The target is bacterial ribosome-binding factor A.

Target sequence: MCESTALLHYMQAAGSMMRQFKRSQRLGGQILRDISLLLERDLADVAPGMLTFTHVKLTNDLQHAKIYYSFLGTQENRRLVEEYLAREKWRIRSRIGKQLRVRNIPEIEFKFDPSIEEGLRIEQLLNEINSENTQE

Starting minibinder: GITAEEVREALRFIAFRYRRLVEYHRSYGEEGVEEGALSEEEARELLREATDYYFRKFEQAERYLEELLREQ

Structure prediction before any mutation:
């Protein structure tokens, strides 16, 4: 009896942990897809270049989401996009929440993808092009 | 201005980065299966969705860089 009760308790705890981890993984993937589609047009009006979301790390309790991105374009235009993301964070979070249809919308944070060396080379090339375009 | 060779180099670099991202998502799904949080089918679906997204972004990058080349 006690062993059967303890086993049932372990099975229930394991099931709950798996359900929360599964939701975290699914919601993270859904956030990535939704934010990419949601912002595609808005970002075109902010600055030249192309923002790509790379992954989302959502905590297992579903309260915090780190949304990682990279940017193809000049450093100046990247700064403009980052300012846009910071300024619009409340609206973006709200729209993501509507798509997820969850009661508790995670706090979001935008993080630059740490593959920095590779991005810097492309950025330098694009900056050189922009400098030449302003040449009389 | 940018050359056609520089565009091809940039696209190879972008393809390399996106391949690394696909591998990240593969590992994430494999971890979920090992921990019993995902079925193998669910892990494959997550990987397919990520792969499709990066394929679309690669096509967009290709168009962006080719437009820059054409406009000069």
């Amino acid at each position: 009896m006690c062993e059967s009760t303890a086993l049932l308790h372990y099975m229930q705890a394991a099931g709950s942990m798996m359900r929360q981890f599964k939701r975290s993984q699914r919601l993270g993937g859904q956030i990535l897809r939704d934010i990419s589609l949601l912002l595609e047009r808005d970002l075109a009006d902010v600055a030249p270049g192309m923002l790509t979301f790379t992954h989302v790390k959502l905590t297992n309790d579903l309260q915090h989401a780190k949304i990682y991105y990279s940017f193809l374009g000049t450093q100046e235009n990247r700064r403009l996009v980052e300012e846009y993301l910071a300024r619009e964070k409340w609206r973006i979070r709200s729209r993501i929440g509507k798509q997820l249809r969850v009661r508790n919308i995670p706090e979001i944070e935008f993080k630059f993808d740490p593959s920095i060396e590779e991005g810097l080379r492309i950025e330098q090339l694009l900056n050189e092009i922009n400098s030449e375009n302003t040449q009389e | 201005g940018i050359t056609a060779e520089e565009v091809r180099e940039a696209l190879r670099f972008i393809a390399f980065r996106y391949r690394r991202l696909v591998e990240y998502h593969r590992s994430y799904g494999e971890e979920g299966v090992e921990e019993g949080a995902l079925s193998e089918e669910e892990a494959r679906e997550l990987l397919r969705e990520a792969t499709d997204y990066y394929f679309r972004k690669f096509e967009q990058a290709e168009r962006y860089l080719e437009e820059l080349l054409r406009e000069q």

Every structure and change in binding described here is a computed prediction, not a measurement.

Round 1. What does R20F do to the starting design, our first reference? The binder's Arg20, in helix 1, has no steady contact with the target.

Result: The modelled interface is essentially unchanged, so the reference stays. Phe20 cannot be placed reliably, and nothing suggests that its ring finds a partner.

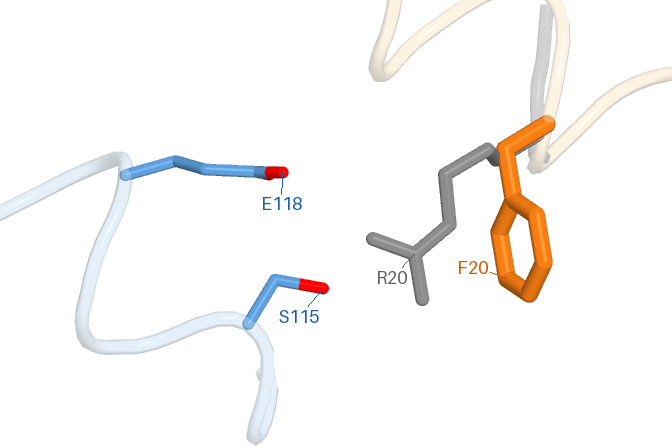
R20F overlaid on the earlier pose near target Ser115 and Glu118, with the old side chain gray, the new one orange and target residues blue. Each close-up shows one of several predicted models, with close polar atoms joined by dashes; the text goes by what most predictions agree on, which may be fewer bonds.

Round 2. How does E6S+E35Y+A37G+E42I fare? On the binder, Glu6 rests against target Leu125, Glu35 grazes Met18 and Phe21, and loop residue Ala37 leans on Phe21. Binder Glu42, in helix 2, forms salt bridges with target Lys22 and Arg26.

Result: The modelled interface deteriorates, and the edits are dropped. The new contacts are uncertain. Isoleucine cannot keep the salt bridges, a plausible cost, though any of the four edits could contribute.

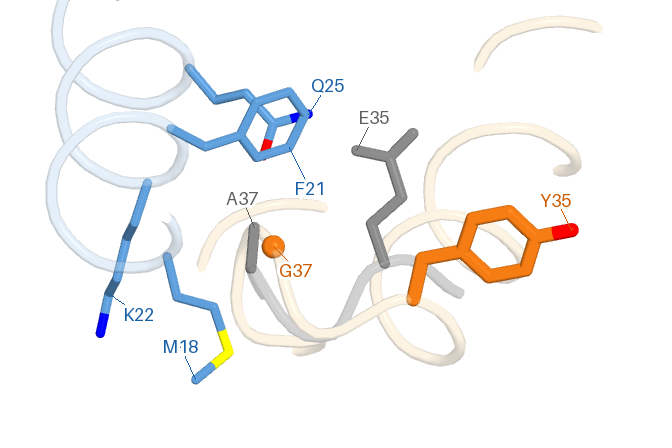
E35Y and A37G overlaid on the earlier pose, near target Met18, Phe21 and Lys22.

Round 3. What about I2M+F13K+R17H+L21Y? Near the binder's N-terminus, Ile2 touches target Ile129. Along helix 1, Phe13 lies against the target's Glu118, Gly119 and Ile122, Arg17 skims its Ser70, Asp113 and Ser115, and Leu21 meets its Thr54.

Result: The reference holds, as the modelled interface deteriorates. With no dependable pose, the contacts cannot explain the loss.

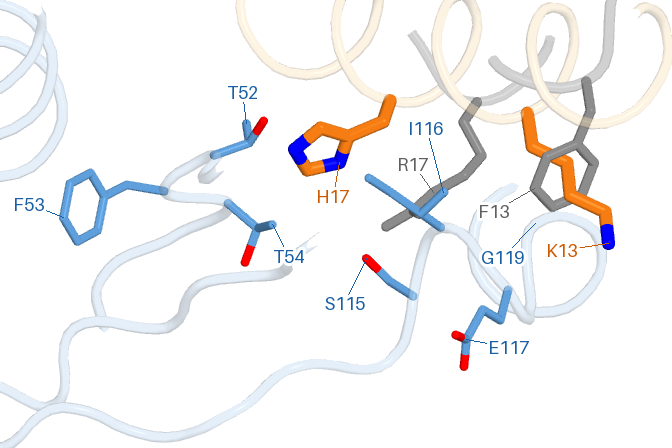
R17H and F13K, with target residues including Thr52, Thr54, Ser115 and Gly119.

Round 4. What happens with F13H alone? It replaces the binder's ring against target Glu118, Gly119 and Ile122 with a smaller, more polar one.

Result: The modelled interface improves, and F13H joins the reference. His13 only brushes target Glu118, so the contacts do not explain the gain. Histidine may be more comfortable than phenylalanine beside a charged, partly exposed loop.

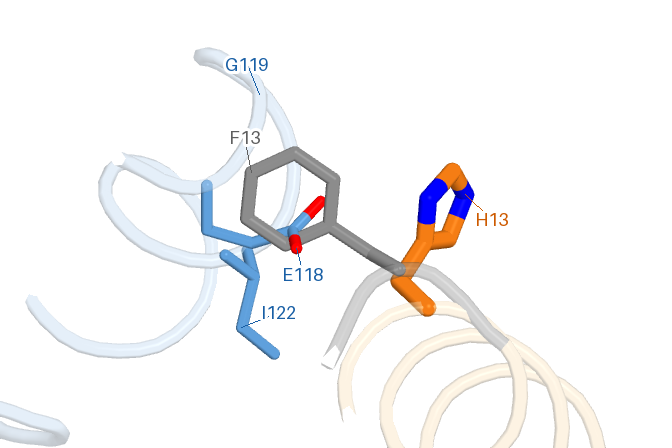
F13H beside target Glu118, Gly119 and Ile122.

Round 5. What follows from R56Y? The binder's Arg56, in helix 2, forms a salt bridge with target Glu40.

Result: The modelled interface deteriorates, so Arg56 stays. Tyr56 lies against Glu40 and hydrogen-bonds to it, while binder Lys57 picks up a salt bridge to the same glutamate. Apparently this arrangement does not make up for the original charge pair.

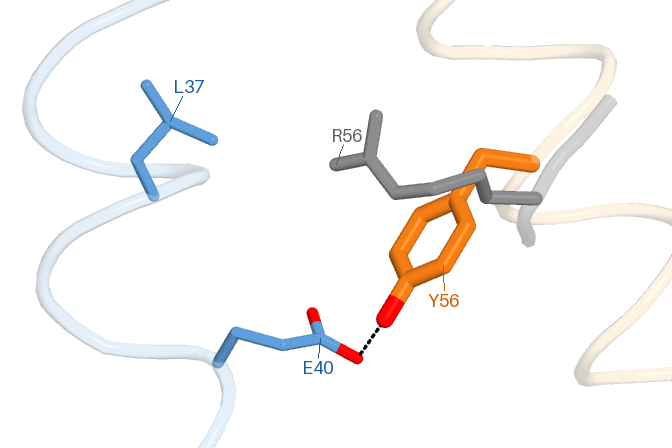
R56Y beside target Leu37 and Glu40.

Round 6. Where does E9D+E35K+Q60L+L65M lead? The binder's Glu9 and Leu65 have no consistent partners, and its Glu35 grazes target Met18. Its Gln60, in helix 2, hydrogen-bonds to target Glu40 and touches Met50.

Result: The modelled interface deteriorates sharply, and the set is discarded. No reliable pose emerges. Leucine cannot hydrogen-bond to Glu40, which may matter, but that effect is not separated from the others.

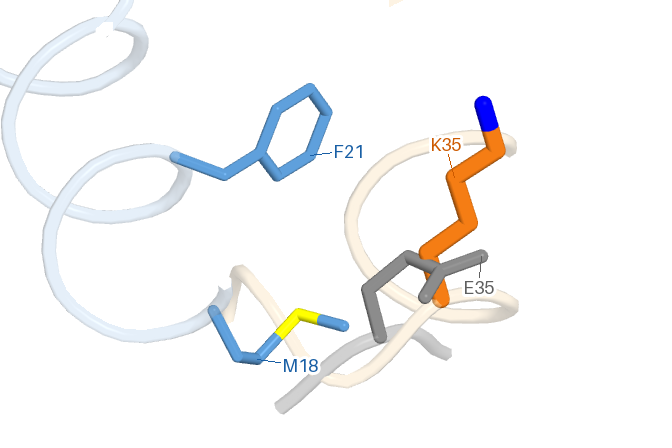
E35K near target Met18 and Phe21.

Round 7. How does the design respond to Y64R? The binder's Tyr64, late in helix 2, rests on target Gly49 and Leu72.

Result: Tyr64 is kept, because the modelled interface deteriorates badly. The arginine's position is uncertain, but a flat ring probably covers this nonpolar patch better than a flexible, charged chain can.

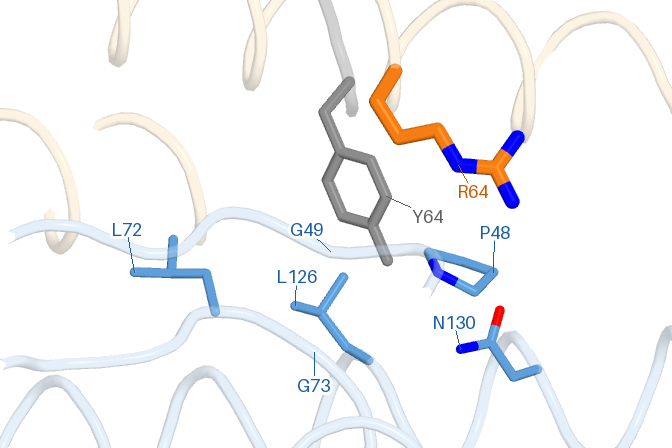
Y64R with target residues including Gly49, Leu72 and Gly73.

Round 8. What comes of G36T+R56A+Q60F? The binder's loop residue Gly36 just reaches target Lys22. Its Arg56 and Gln60 both make polar contacts with target Glu40, and Gln60 also touches Met50.

Result: The modelled interface deteriorates steeply, leaving no trustworthy pose, and the edits are dropped. Removing both partners of Glu40 is a likely cost, although the loop edit could share the blame.

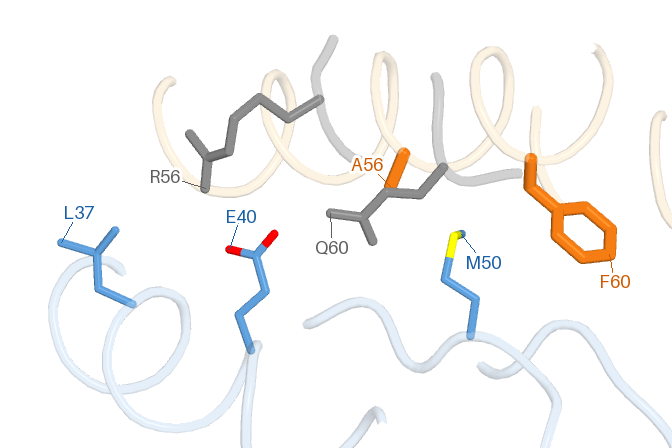
Q60F and R56A overlaid on the earlier pose, near target Leu37, Glu40 and Met50.

Round 9. What is the effect of A61P? The binder's Ala61 sits within helix 2, against target Met50.

Result: The modelled interface deteriorates severely, so alanine remains. The variant cannot be placed with confidence. Proline lacks the backbone NH that helical hydrogen bonding needs, and probably distorts this stretch of the binding face.

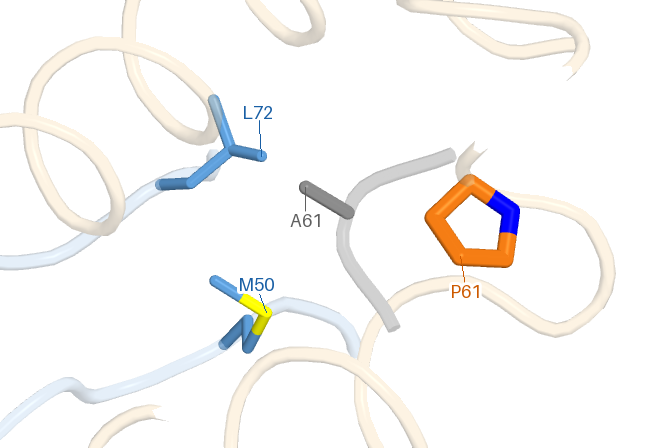
A61P overlaid on the earlier pose, near target Met50 and Leu72.

Round 10. And G36W? The binder's Gly36, in the loop between the helices, makes only glancing contact with target Lys22.

Result: Here too the modelled interface deteriorates greatly, and glycine stays. The pose is unresolved, but the turn may need glycine's flexibility or small size, which would also fit the set containing G36T.

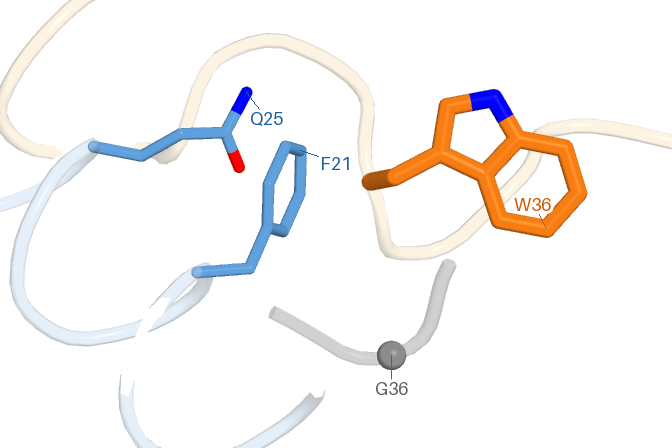
G36W overlaid on the earlier pose, near target Phe21 and Gln25.

Round 11. What does E6D+E31L+K57Q+Q60R do? Binder Glu6 pairs with target Arg121 and touches Leu125, while binder Glu31 has no steady partner. In helix 2, Lys57 lies on the target's Met50 and Thr52 and hydrogen-bonds to its Leu51 backbone, and Gln60 meets its Glu40 and Met50.

Result: The modelled interface improves, and all four edits enter the reference. Asp6 keeps the old contacts, Leu31 reaches target Arg19 and Phe21, and binder Tyr28 also gains Phe21. Gln57 retains the lysine's contacts and adds a hydrogen bond to Thr52, while Arg60 forms a salt bridge with Glu40 and still touches Met50. Better polar pairing and extra nonpolar contact may both help, but no single edit can be credited.

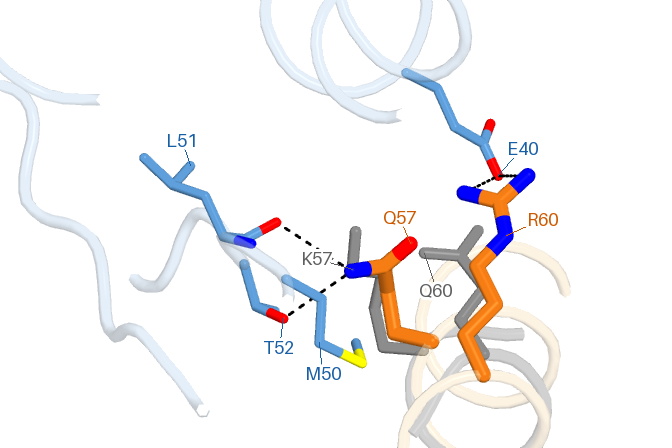
K57Q and Q60R with target Glu40, Met50, Leu51 and Thr52.

Round 12. How does L21I+S27E+L46M compare? In the binder's helix 1, Leu21 touches target Thr54 and Ser27 has no regular contact. In helix 2, Leu46 lies along target Arg33.

Result: The modelled interface improves, making this the new reference. The edited positions neither gain nor lose partners. Elsewhere, binder His13 and Arg17 gain hydrogen bonds to target Ser115, and His13 meets Ile116. Binder Tyr28 and Ala37 leave target Phe21, and Tyr28 loses a hydrogen bond to the Arg26 backbone. A small shift in how the binder sits may underlie the gain.

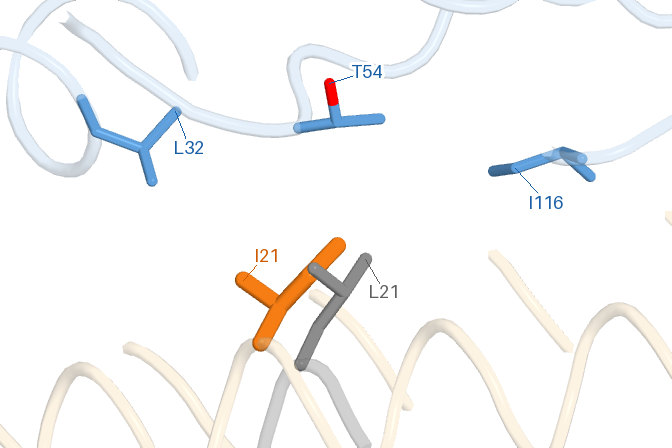
L21I among target Leu32, Thr54 and Ile116.

Round 13. What happens with Y54E? The binder's Tyr54, in helix 2, covers target Thr52 and hydrogen-bonds to the backbone of Phe53.

Result: The modelled interface deteriorates heavily, and Tyr54 is retained. There is no clear pose, but glutamate probably cannot reproduce the ring's fit against this strand, and burying its charge would be costly.

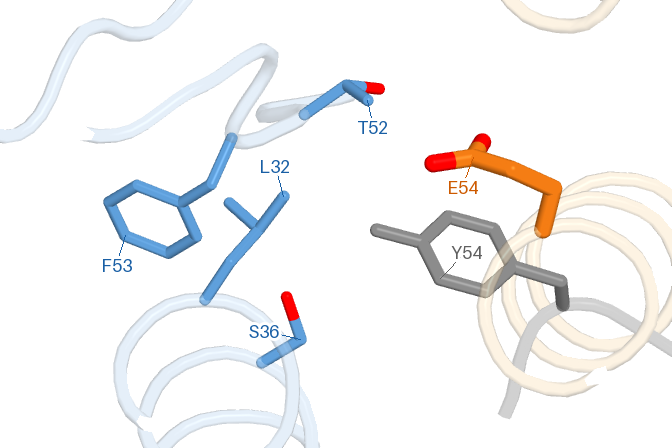
Y54E with target Leu32, Ser36, Thr52 and Phe53.

Round 14. What does A37L bring? The binder's Ala37, in the connecting loop, now rests against target Arg26.

Result: The modelled interface holds level, and the reference keeps alanine. Leu37 touches the same arginine, so the extra bulk seems to find nothing new.

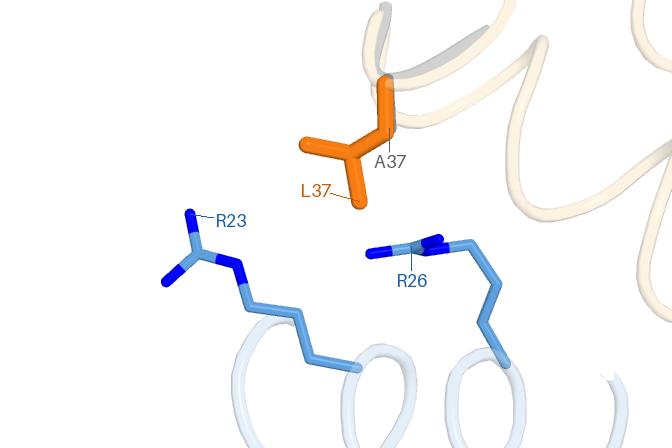
A37L near target Arg23 and Arg26.

Round 15. How about R17K? The binder's Arg17 now forms a salt bridge with target Asp113, hydrogen-bonds to Ser115 and lies against Ile116.

Result: There is little change in the modelled interface, and Arg17 stays. Lys17 touches Ser115 and Ile116 without the polar bonds, and binder His13 loses its hold on those two residues. These particular bonds appear to be dispensable.

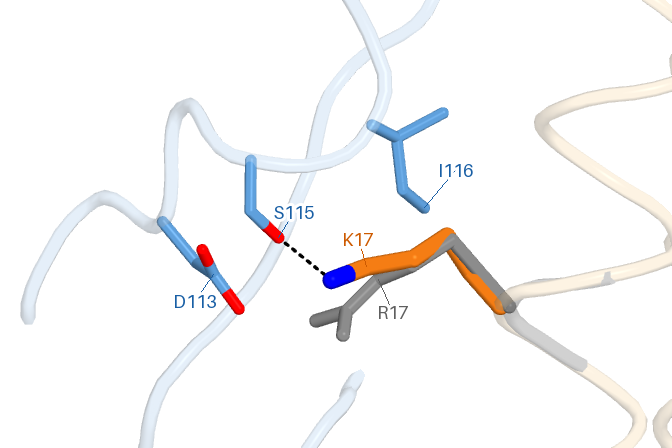
R17K with target Asp113, Ser115 and Ile116.

Round 16. Where does R17Y+Y53W+Q57L+L65I take the design? Binder Arg17 engages target Asp113, Ser115 and Ile116. In helix 2, Tyr53 lies across the target's Ser36, Leu37 and Glu40, Gln57 touches its Met50 and hydrogen-bonds to Leu51 and Thr52, and Leu65 meets its Leu72 and Ile122.

Result: The modelled interface deteriorates by a wide margin, and none of the edits is kept. The new contacts are unknown. Leu57 cannot make glutamine's hydrogen bonds and Trp53 may crowd the target helix, but neither explanation is tested alone.

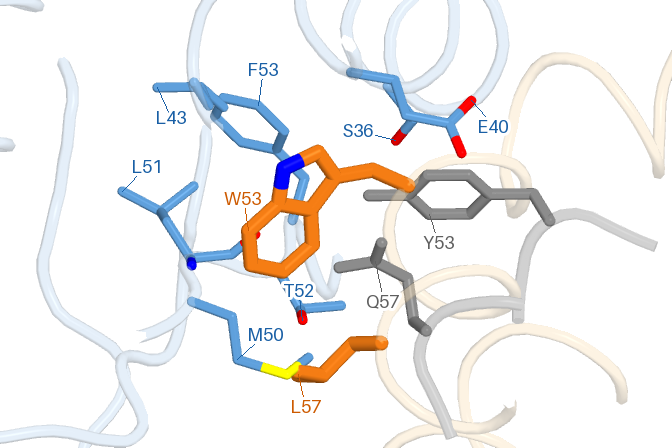
Y53W and Q57L overlaid on the earlier pose, near target Ser36, Glu40, Leu51 and Thr52.

Round 17. What is the effect of Y28V? The binder's Tyr28, in helix 1, leans on target Gln25.

Result: The modelled interface improves, and Y28V is carried forward. Val28 sits against target Arg26 and Gly29, and binder Tyr24 gains a hydrogen bond to the Gly29 backbone. The smaller side chain may let the two helices settle closer where the target's glycine leaves room.

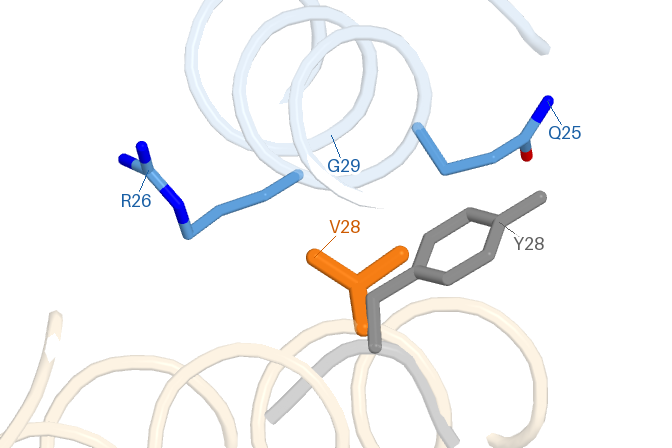
Y28V with target Gln25, Arg26 and Gly29.

The best design carries E6D+F13H+L21I+S27E+Y28V+E31L+L46M+K57Q+Q60R. Its interface is modelled with confidence and is predicted to be far better than that of the starting design.

Final sequence: GITAEDVREALRHIAFRYRRIVEYHREVGELGVEEGALSEEEAREMLREATDYYFRQFERAERYLEELLREQ

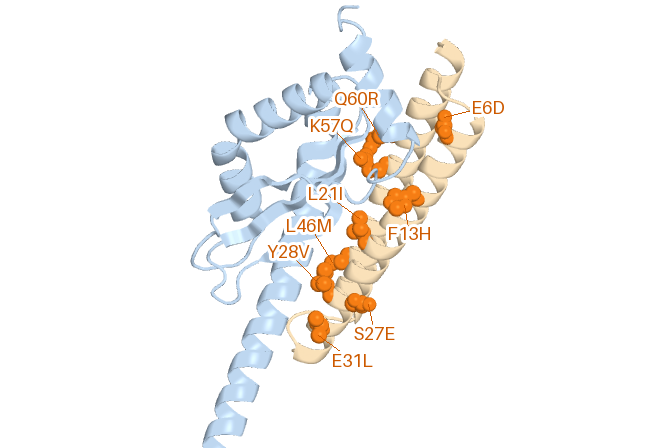
The final complex, with the target pale blue, the binder pale orange and side chains that differ from the start as orange spheres.

So what does this target want from a binder? The predictions favor a helix 2 that fits closely against the target strand from Met50 to Phe53. That means an aromatic Tyr54 over target Thr52, a hydrogen-bonding Gln57 beside Leu51, a helix-friendly Ala61 on Met50, and Tyr64 covering Gly49 and Leu72. They also favor positive partners for target Glu40, supplied by binder Arg56 and Arg60, with Tyr53 alongside. Gln57 and Arg60 are supported only as part of a group of edits.

On helix 1, the predictions prefer histidine to phenylalanine at position 13, by the target's Ser115 and Ile116, and compact valine to tyrosine at position 28, by its Gly29. Binder position 17 accepts arginine or lysine, and position 37 alanine or leucine. They argue against swapping the rings at 54 and 64 for charged side chains, taking partners away from target Glu40, putting proline in helix 2, or adding bulk at the binder's Gly36.